Q: The target is ferritin from Hyphomicrobiales: MTNTRDRVLNELMNMEYVAQYHYMQAAAWAASHNLDGCCNFLLKHAMEEHSHVIRIFKHLTDLGVEAKFSSIEAPVISANDVEGLFSLMYEHENKVTIAYDDAIETILAEKDHQTFQFLQWFVKEQHEEMALFRRILDKIRLIGSGPHSRYMFDLEIEKIANKS

The starting minibinder is: GKAEERAAMREAVEALLDHADDEEVEELRRRFHEVADDDDAGFIEVVSEIARAMFYKFFLEDPDEEVKDIYRSLMALLN

In silico complex, binder last:
Amino acid sequence: MTNTRDRVLNELMNMEYVAQYHYMQAAAWAASHNLDGCCNFLLKHAMEEHSHVIRIFKHLTDLGVEAKFSSIEAPVISANDVEGLFSLMYEHENKVTIAYDDAIETILAEKDHQTFQFLQWFVKEQHEEMALFRRILDKIRLIGSGPHSRYMFDLEIEKIANKS
Amino acid sequence: GKAEERAAMREAVEALLDHADDEEVEELRRRFHEVADDDDAGFIEVVSEIARAMFYKFFLEDPDEEVKDIYRSLMALLN
Repeated sequence: MTNTRDRVLNELMNMEYVAQYHYMQAAAWAASHNLDGCCNFLLKHAMEEHSHVIRIFKHLTDLGVEAKFSSIEAPVISANDVEGLFSLMYEHENKVTIAYDDAIETILAEKDHQTFQFLQWFVKEQHEEMALFRRILDKIRLIGSGPHSRYMFDLEIEKIANKS
Repeated sequence: GKAEERAAMREAVEALLDHADDEEVEELRRRFHEVADDDDAGFIEVVSEIARAMFYKFFLEDPDEEVKDIYRSLMALLN
């Protein structure tokens, strides 16, 4: 029971750190392509993922459990444009969402109601993340491709980053 | 030609501006109508600003498909 709880929480914490790492690499890609607004948005999002790491870390510490950090593979950003970049981020967020769903199924099978309640915060966060990136992708597709669209998106995404 | 593109952009912009009614839109409408007929750079500048403002509004509240089609047409002309 506690062994399963500790393993699940550690796996989710490390997954959040992987997510942070991926957002950092995506921000680097944006910067190298003169997309400063996208870079700022992605850097801010990386810090939000770090806060998720800390949230699980604190919960483990409150339980008297030593958090265990794993090795992380170098992220690969295979994007040719803004749509590709944000599609990769959406795909990654979907994987994170699935991991929380799987973790919750495991935790419920153990009748671990306290961990179940703790994880509900992340379920809500993932709903908001998926909605945000879906909305961003829809608007990227709306403006189309081309130099005006690229410049305009980069300006507006930074505005969104600054308001959140 | 250039005159046809300007007329197409004007038609799209007028339709888009009718889908919002806040202070920003009213200021953009005023500036749009004040651009001199022979000021091509000023026209494109104000149309681009309108496209940006509408994009942000559409991020906050998704428009219907008719409005999206108009917006796509405007962006195609700008690109």

All structures and mutation effects here are inferred from computer predictions rather than measured.

What happens with R52D, Y56A, K68I and M75E in the binder?

A: This variant is predicted to bind far worse than the start, which remains the current lead. Originally, binder R52 forms a salt bridge with target E156, Y56 and K68 add packing, and M75 rests against target I143, S149 and M152. The variant has no reliable placement. Putting one acid near a glutamate and another against nonpolar side chains may be costly.

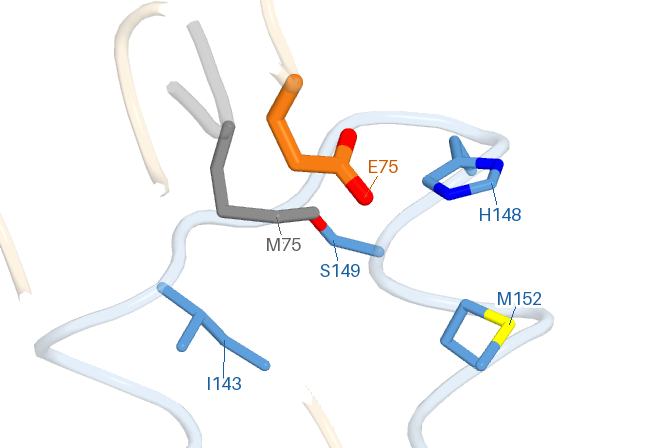
M75E near target I143, H148, S149 and M152, with the old side chain gray, the new one orange and target residues blue. Throughout, dashed lines are the polar contacts of just the one model drawn; the text follows the consensus of the predictions, so the two can differ.

Q: How about S48R, Y71E and M75V?

A: By the model, binding is much less likely. Binder S48 only grazes target H148, but Y71 and M75, on helix 4, cover target L142, I143 and M152. The new contacts are uncertain, though a charge and a shorter side chain probably cover this greasy patch poorly.

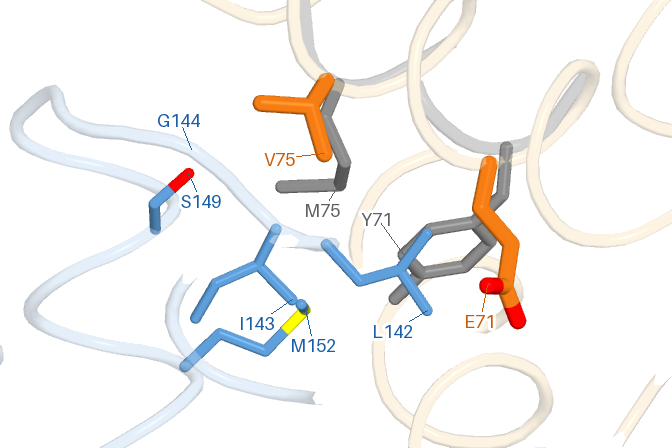
M75V and Y71E overlaid on the earlier pose, near target L142, I143 and M152.

Q: What do A51L, K68L and Y71F do?

A: Predicted binding is far worse. Each keeps its partners: target M152 for position 51, L142 for 68, and L142 and I143 for 71. Binder N79 loses a hydrogen bond to the target's S145 backbone, but the contacts don't explain so large a drop.

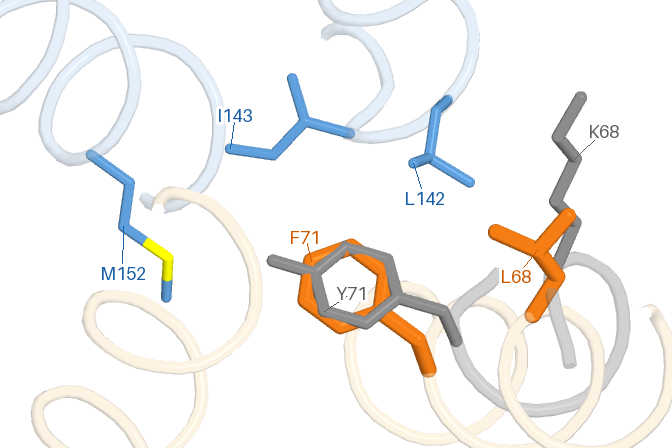
Y71F and K68L beside target L142, I143 and M152.

Q: And Y71F paired with F55W?

A: That design is predicted to bind better and becomes the current lead. On binder helix 3, W55 keeps the phenylalanine's packing against target K139, I143, F153 and E156, reaches I160, and hydrogen bonds to the K139 backbone. Binder F71 still covers target L142 and I143. A ring that can donate a hydrogen bond may be the advantage, although the mutations aren't separated. The gain comes even as binder K68 nears the like-charged target K139 and N79 loses its bond to target S145.

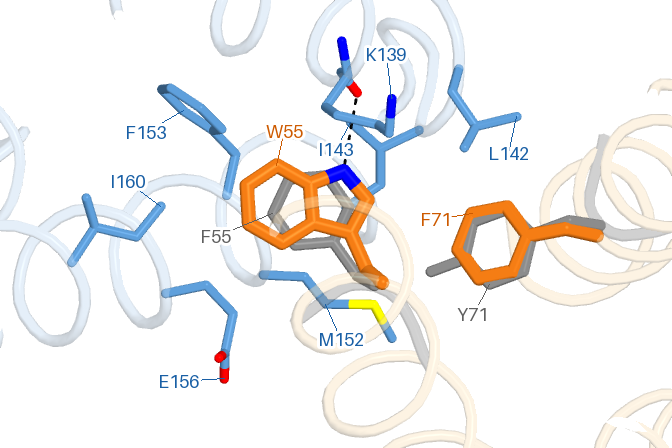
F55W and Y71F among target K139, L142, I143, F153 and I160.

Q: Where does a step with A51V and R52H lead?

A: To a design far less likely to bind, by the model, than the current lead. Both original residues touch target M152, and R52 also pairs with target E156. No dependable arrangement emerges. Histidine lacks arginine's reach, and branched valine suits a helix less than alanine, so either could contribute.

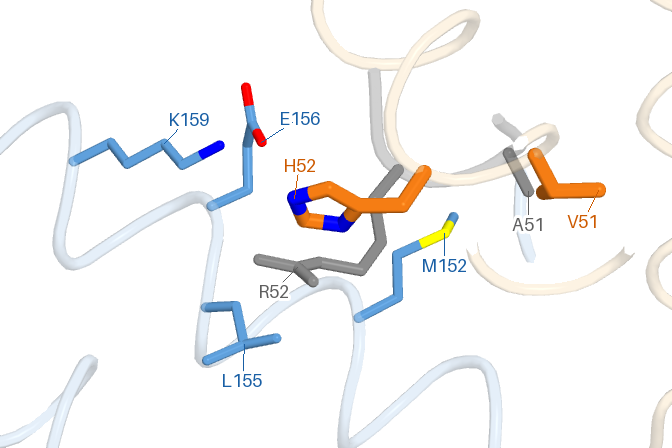
R52H and A51V near target M152, L155 and E156.

Q: What comes of Y56W with F58E?

A: The pair is predicted to bind much worse. Binder position 56 shifts from target K159 to K139, E156 and I160, while E58 gives up the phenylalanine's packing on target K139 and L142. The salt bridge from binder D62 to target K139 also disappears. These losses may outweigh the tryptophan's new contacts.

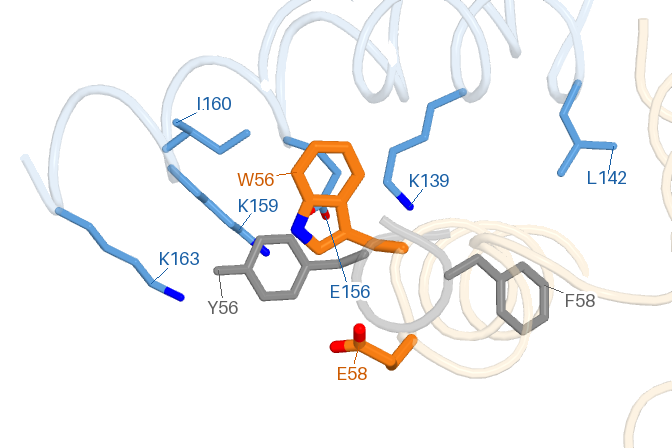
Y56W and F58E with target K139, L142, E156, K159 and I160.

Q: Suppose the mutations are R52S, W55Q, F58W and F71H?

A: The model makes binding far less likely, and cannot place the binder with confidence. In the current lead, W55 and F71 lie against target I143 and its neighbours. More polar replacements plausibly weaken that core, though the effects at 52 and 58 can't be disentangled.

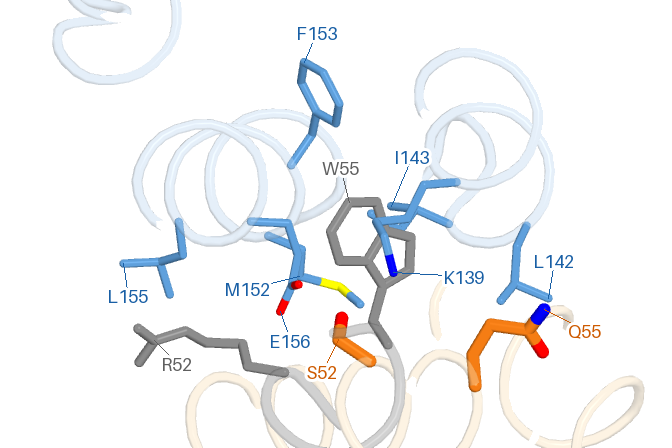
W55Q and R52S near target K139, I143, M152 and E156.

Q: What about D62S and N79H, both outside the helices?

A: This one is predicted to bind far worse, with its position unresolved. Serine cannot keep binder D62's salt bridge to target K139. Binder N79 hydrogen bonds to the target backbone at H148 and S149, and to the S149 side chain, a geometry histidine may not reproduce.

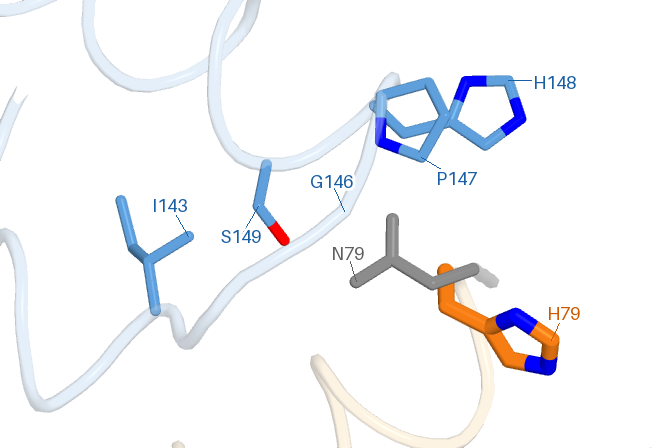
N79H beside target G146, H148 and S149.

Q: How do W55M, Y56W, F59D and R72F fare?

A: They leave the design much less likely to bind, by the model. Binder F59 normally lies against target R135, I136, K139 and I160, next to W55. The new interface is uncertain, but replacing both rings, one with an acid, probably strips away nonpolar packing.

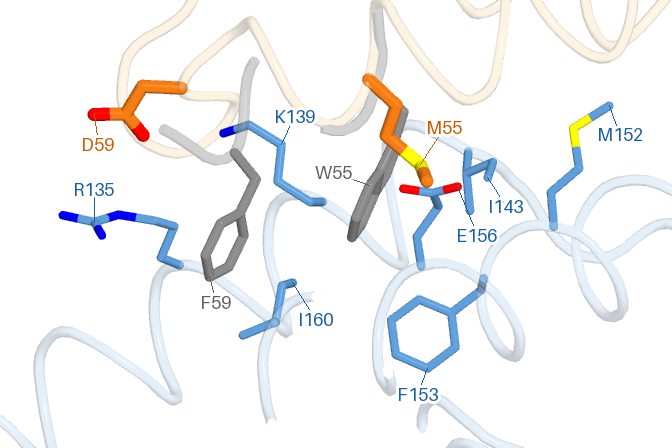
W55M and F59D overlaid on the earlier pose, near target R135, K139, F153 and I160.

Q: And W55E, F58E and M75W?

A: Far worse binding is predicted, and no clear pose results. Glutamates replace rings that cover target L142, I143 and F153, and binder E55 could repel target E156. Tryptophan might also crowd the space M75 fills.

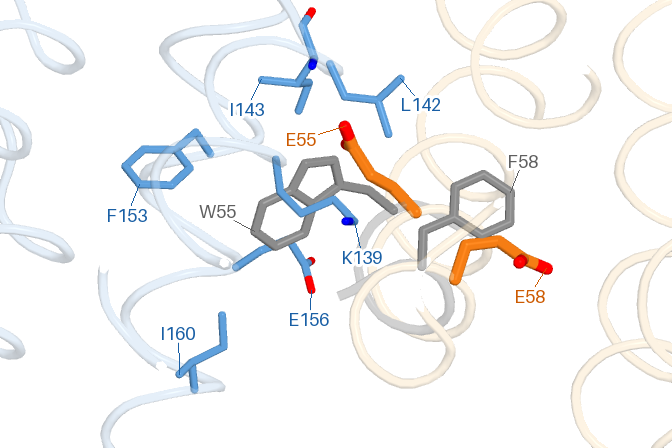
W55E and F58E overlaid on the earlier pose, near target K139, L142, F153 and E156.

Q: What follows from W55Y, K68F, F71V and M75W?

A: The variant is far less likely to bind, by the model, so the W55/F71 design stays the current lead. Binder K68, F71 and M75 together cover target L142 and I143. Shrinking one while enlarging the others may spoil the fit. Without a trustworthy structure, tyrosine's part is unclear.

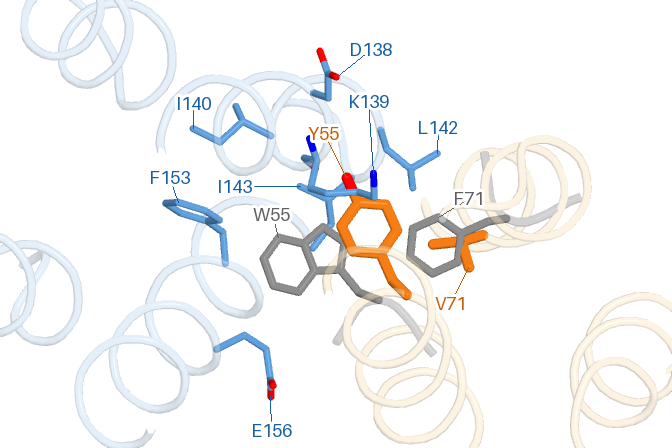
W55Y and F71V overlaid on the earlier pose, near target K139, L142, I143 and F153.

Q: What if W55Y comes with A36D and F59W?

A: This combination is predicted to bind better, and all three mutations enter the current lead. Binder Y55 keeps the hydrogen bond to the target's K139 backbone and trades I160 for M152. W59 retains target I136, K139 and I160, leaves R135, and adds F153 and E156. The larger ring may simply be more useful at 59. Binder D36, in a loop, makes no lasting contact. R52 loses its salt bridge to target E156, so that pairing appears dispensable, and K68 no longer sits close to target K139.

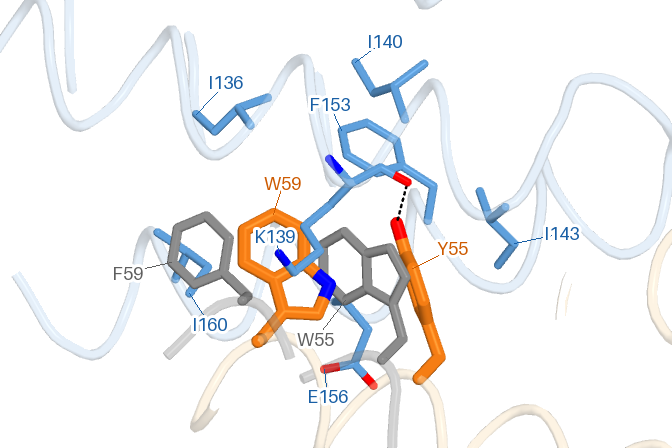
W55Y and F59W among target I136, K139, F153, E156 and I160.

Q: How does the binder take F71H, R72N and M75R?

A: It is predicted to bind much worse. These helix 4 positions previously pack against target L142, I143, H148, S149 and M152. The variant finds no convincing placement, plausibly because polar histidine and charged arginine suit that largely nonpolar surface poorly.

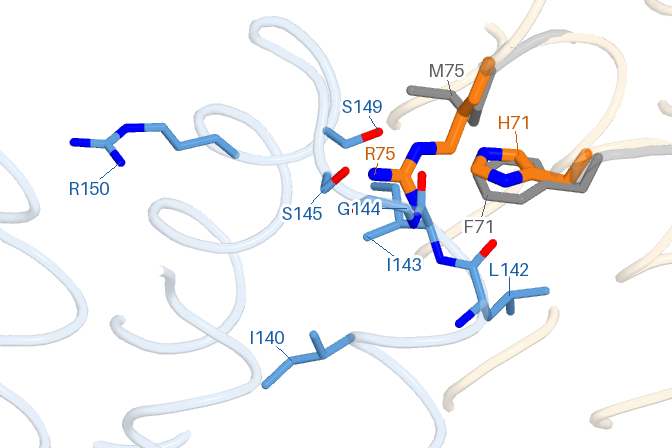
M75R and F71H overlaid on the earlier pose, near target L142, I143 and S149.

Q: What is the effect of Y55F, Y56R and W59F?

A: Binding becomes less likely, by the model, and the current lead stands. Without the hydroxyl, binder F55 loses the hydrogen bond to target K139. F59 gains a backbone hydrogen bond to target R135 but loses F153 and E156. R56 forms a salt bridge with target E156 while sitting near the positive K159. The losses at 55 and 59 may dominate.

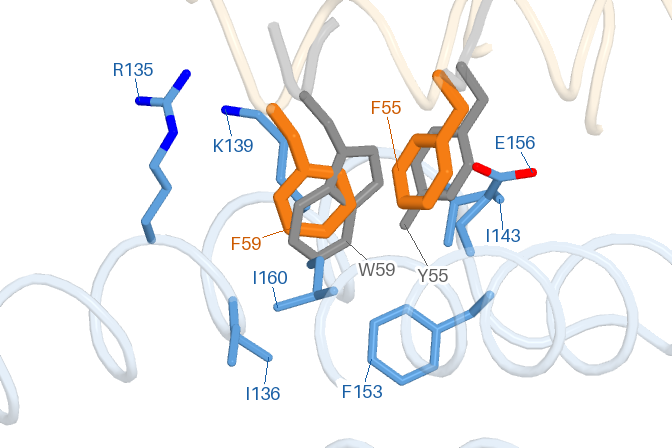
W59F and Y55F with target R135, K139, F153 and E156.

Q: And a step combining V25A, F43M, Y56R and L60E?

A: The result is predicted to bind better and takes over as the current lead. Binder Y56 packs against target E156 and K159; R56 keeps the E156 contact, with K159's like charge nearby. Positions 25, 43 and 60 have no persistent target contact before or after. Binder S48 gains a hydrogen bond to target H148, which may help, but the contacts don't single out a responsible mutation.

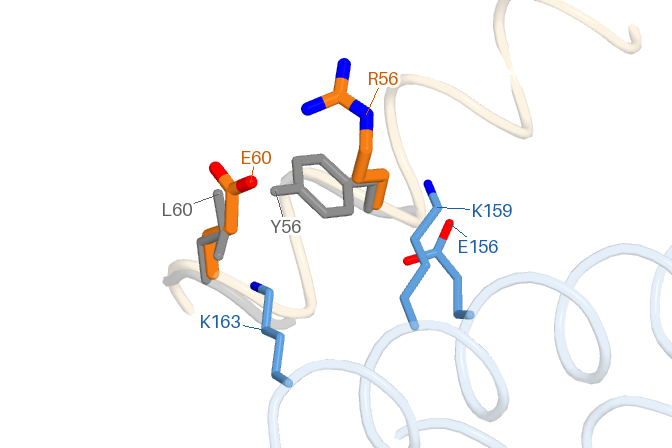
Y56R and L60E with target E156, K159 and K163.

Q: What happens with F58L, F71Y and M75R?

A: By the model, that design is much less likely to bind, and it isn't kept. Binder F58 and F71 both rest on target L142, and M75 on I143 and M152. The new pose is uncertain. Since the starting design accommodates Y71, a buried charge at 75 or the lost ring at 58 seems the likelier cause.

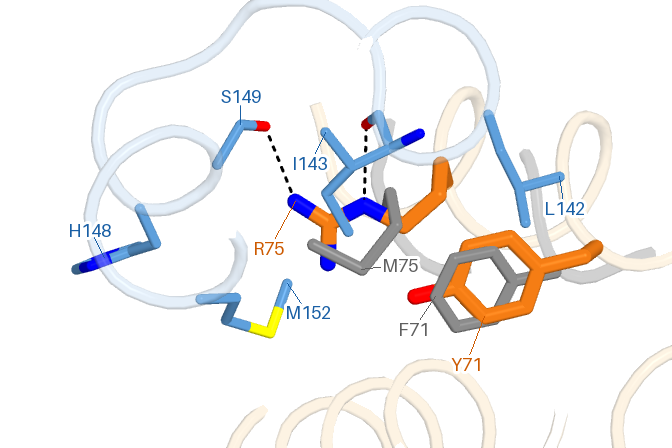
M75R and F71Y near target L142, I143, H148 and M152.

Q: Which design is best overall?

A: The one carrying V25A, A36D, F43M, F55Y, Y56R, F59W, L60E and Y71F. It is predicted to bind far better than the start, with a confidently modelled interface.

Its sequence is: GKAEERAAMREAVEALLDHADDEEAEELRRRFHEVDDDDDAGMIEVVSEIARAMYRKFWEEDPDEEVKDIFRSLMALLN

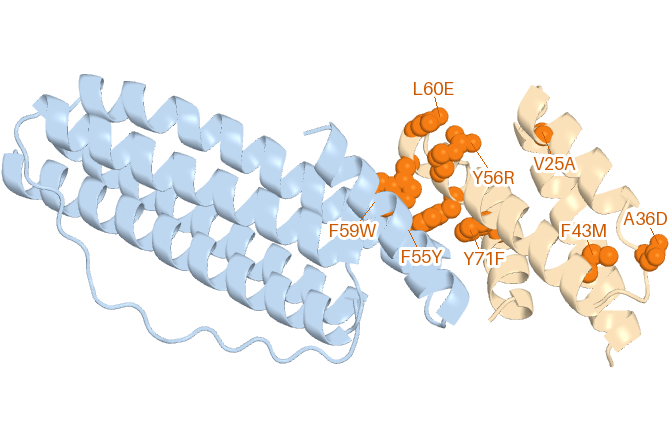
The whole final complex, with the target pale blue, the binder pale orange and side chains that differ from the start as orange spheres.

Q: What does this target want from a binder?

A: The predictions favor an aromatic core on helix 3. Position 55 suits a ring that can hydrogen bond to the target's K139 backbone, and the best pairing is Y55 with W59, which spans target I136, F153 and I160. Binder F58, F71 and M75 supply nonpolar cover for target L142, I143 and M152, helped by A51 and R52.

At the edges, the favored design keeps an acid at 62 for target K139, and small hydrogen-bonding residues, S48 and N79, around target H148. Position 56 accepts tyrosine or arginine.

The predictions disfavor charged or strongly polar replacements at 55, 58, 59 and 71, and every variant that replaces M75 fares far worse. Because mutations always come in groups, these preferences for individual positions remain inferences.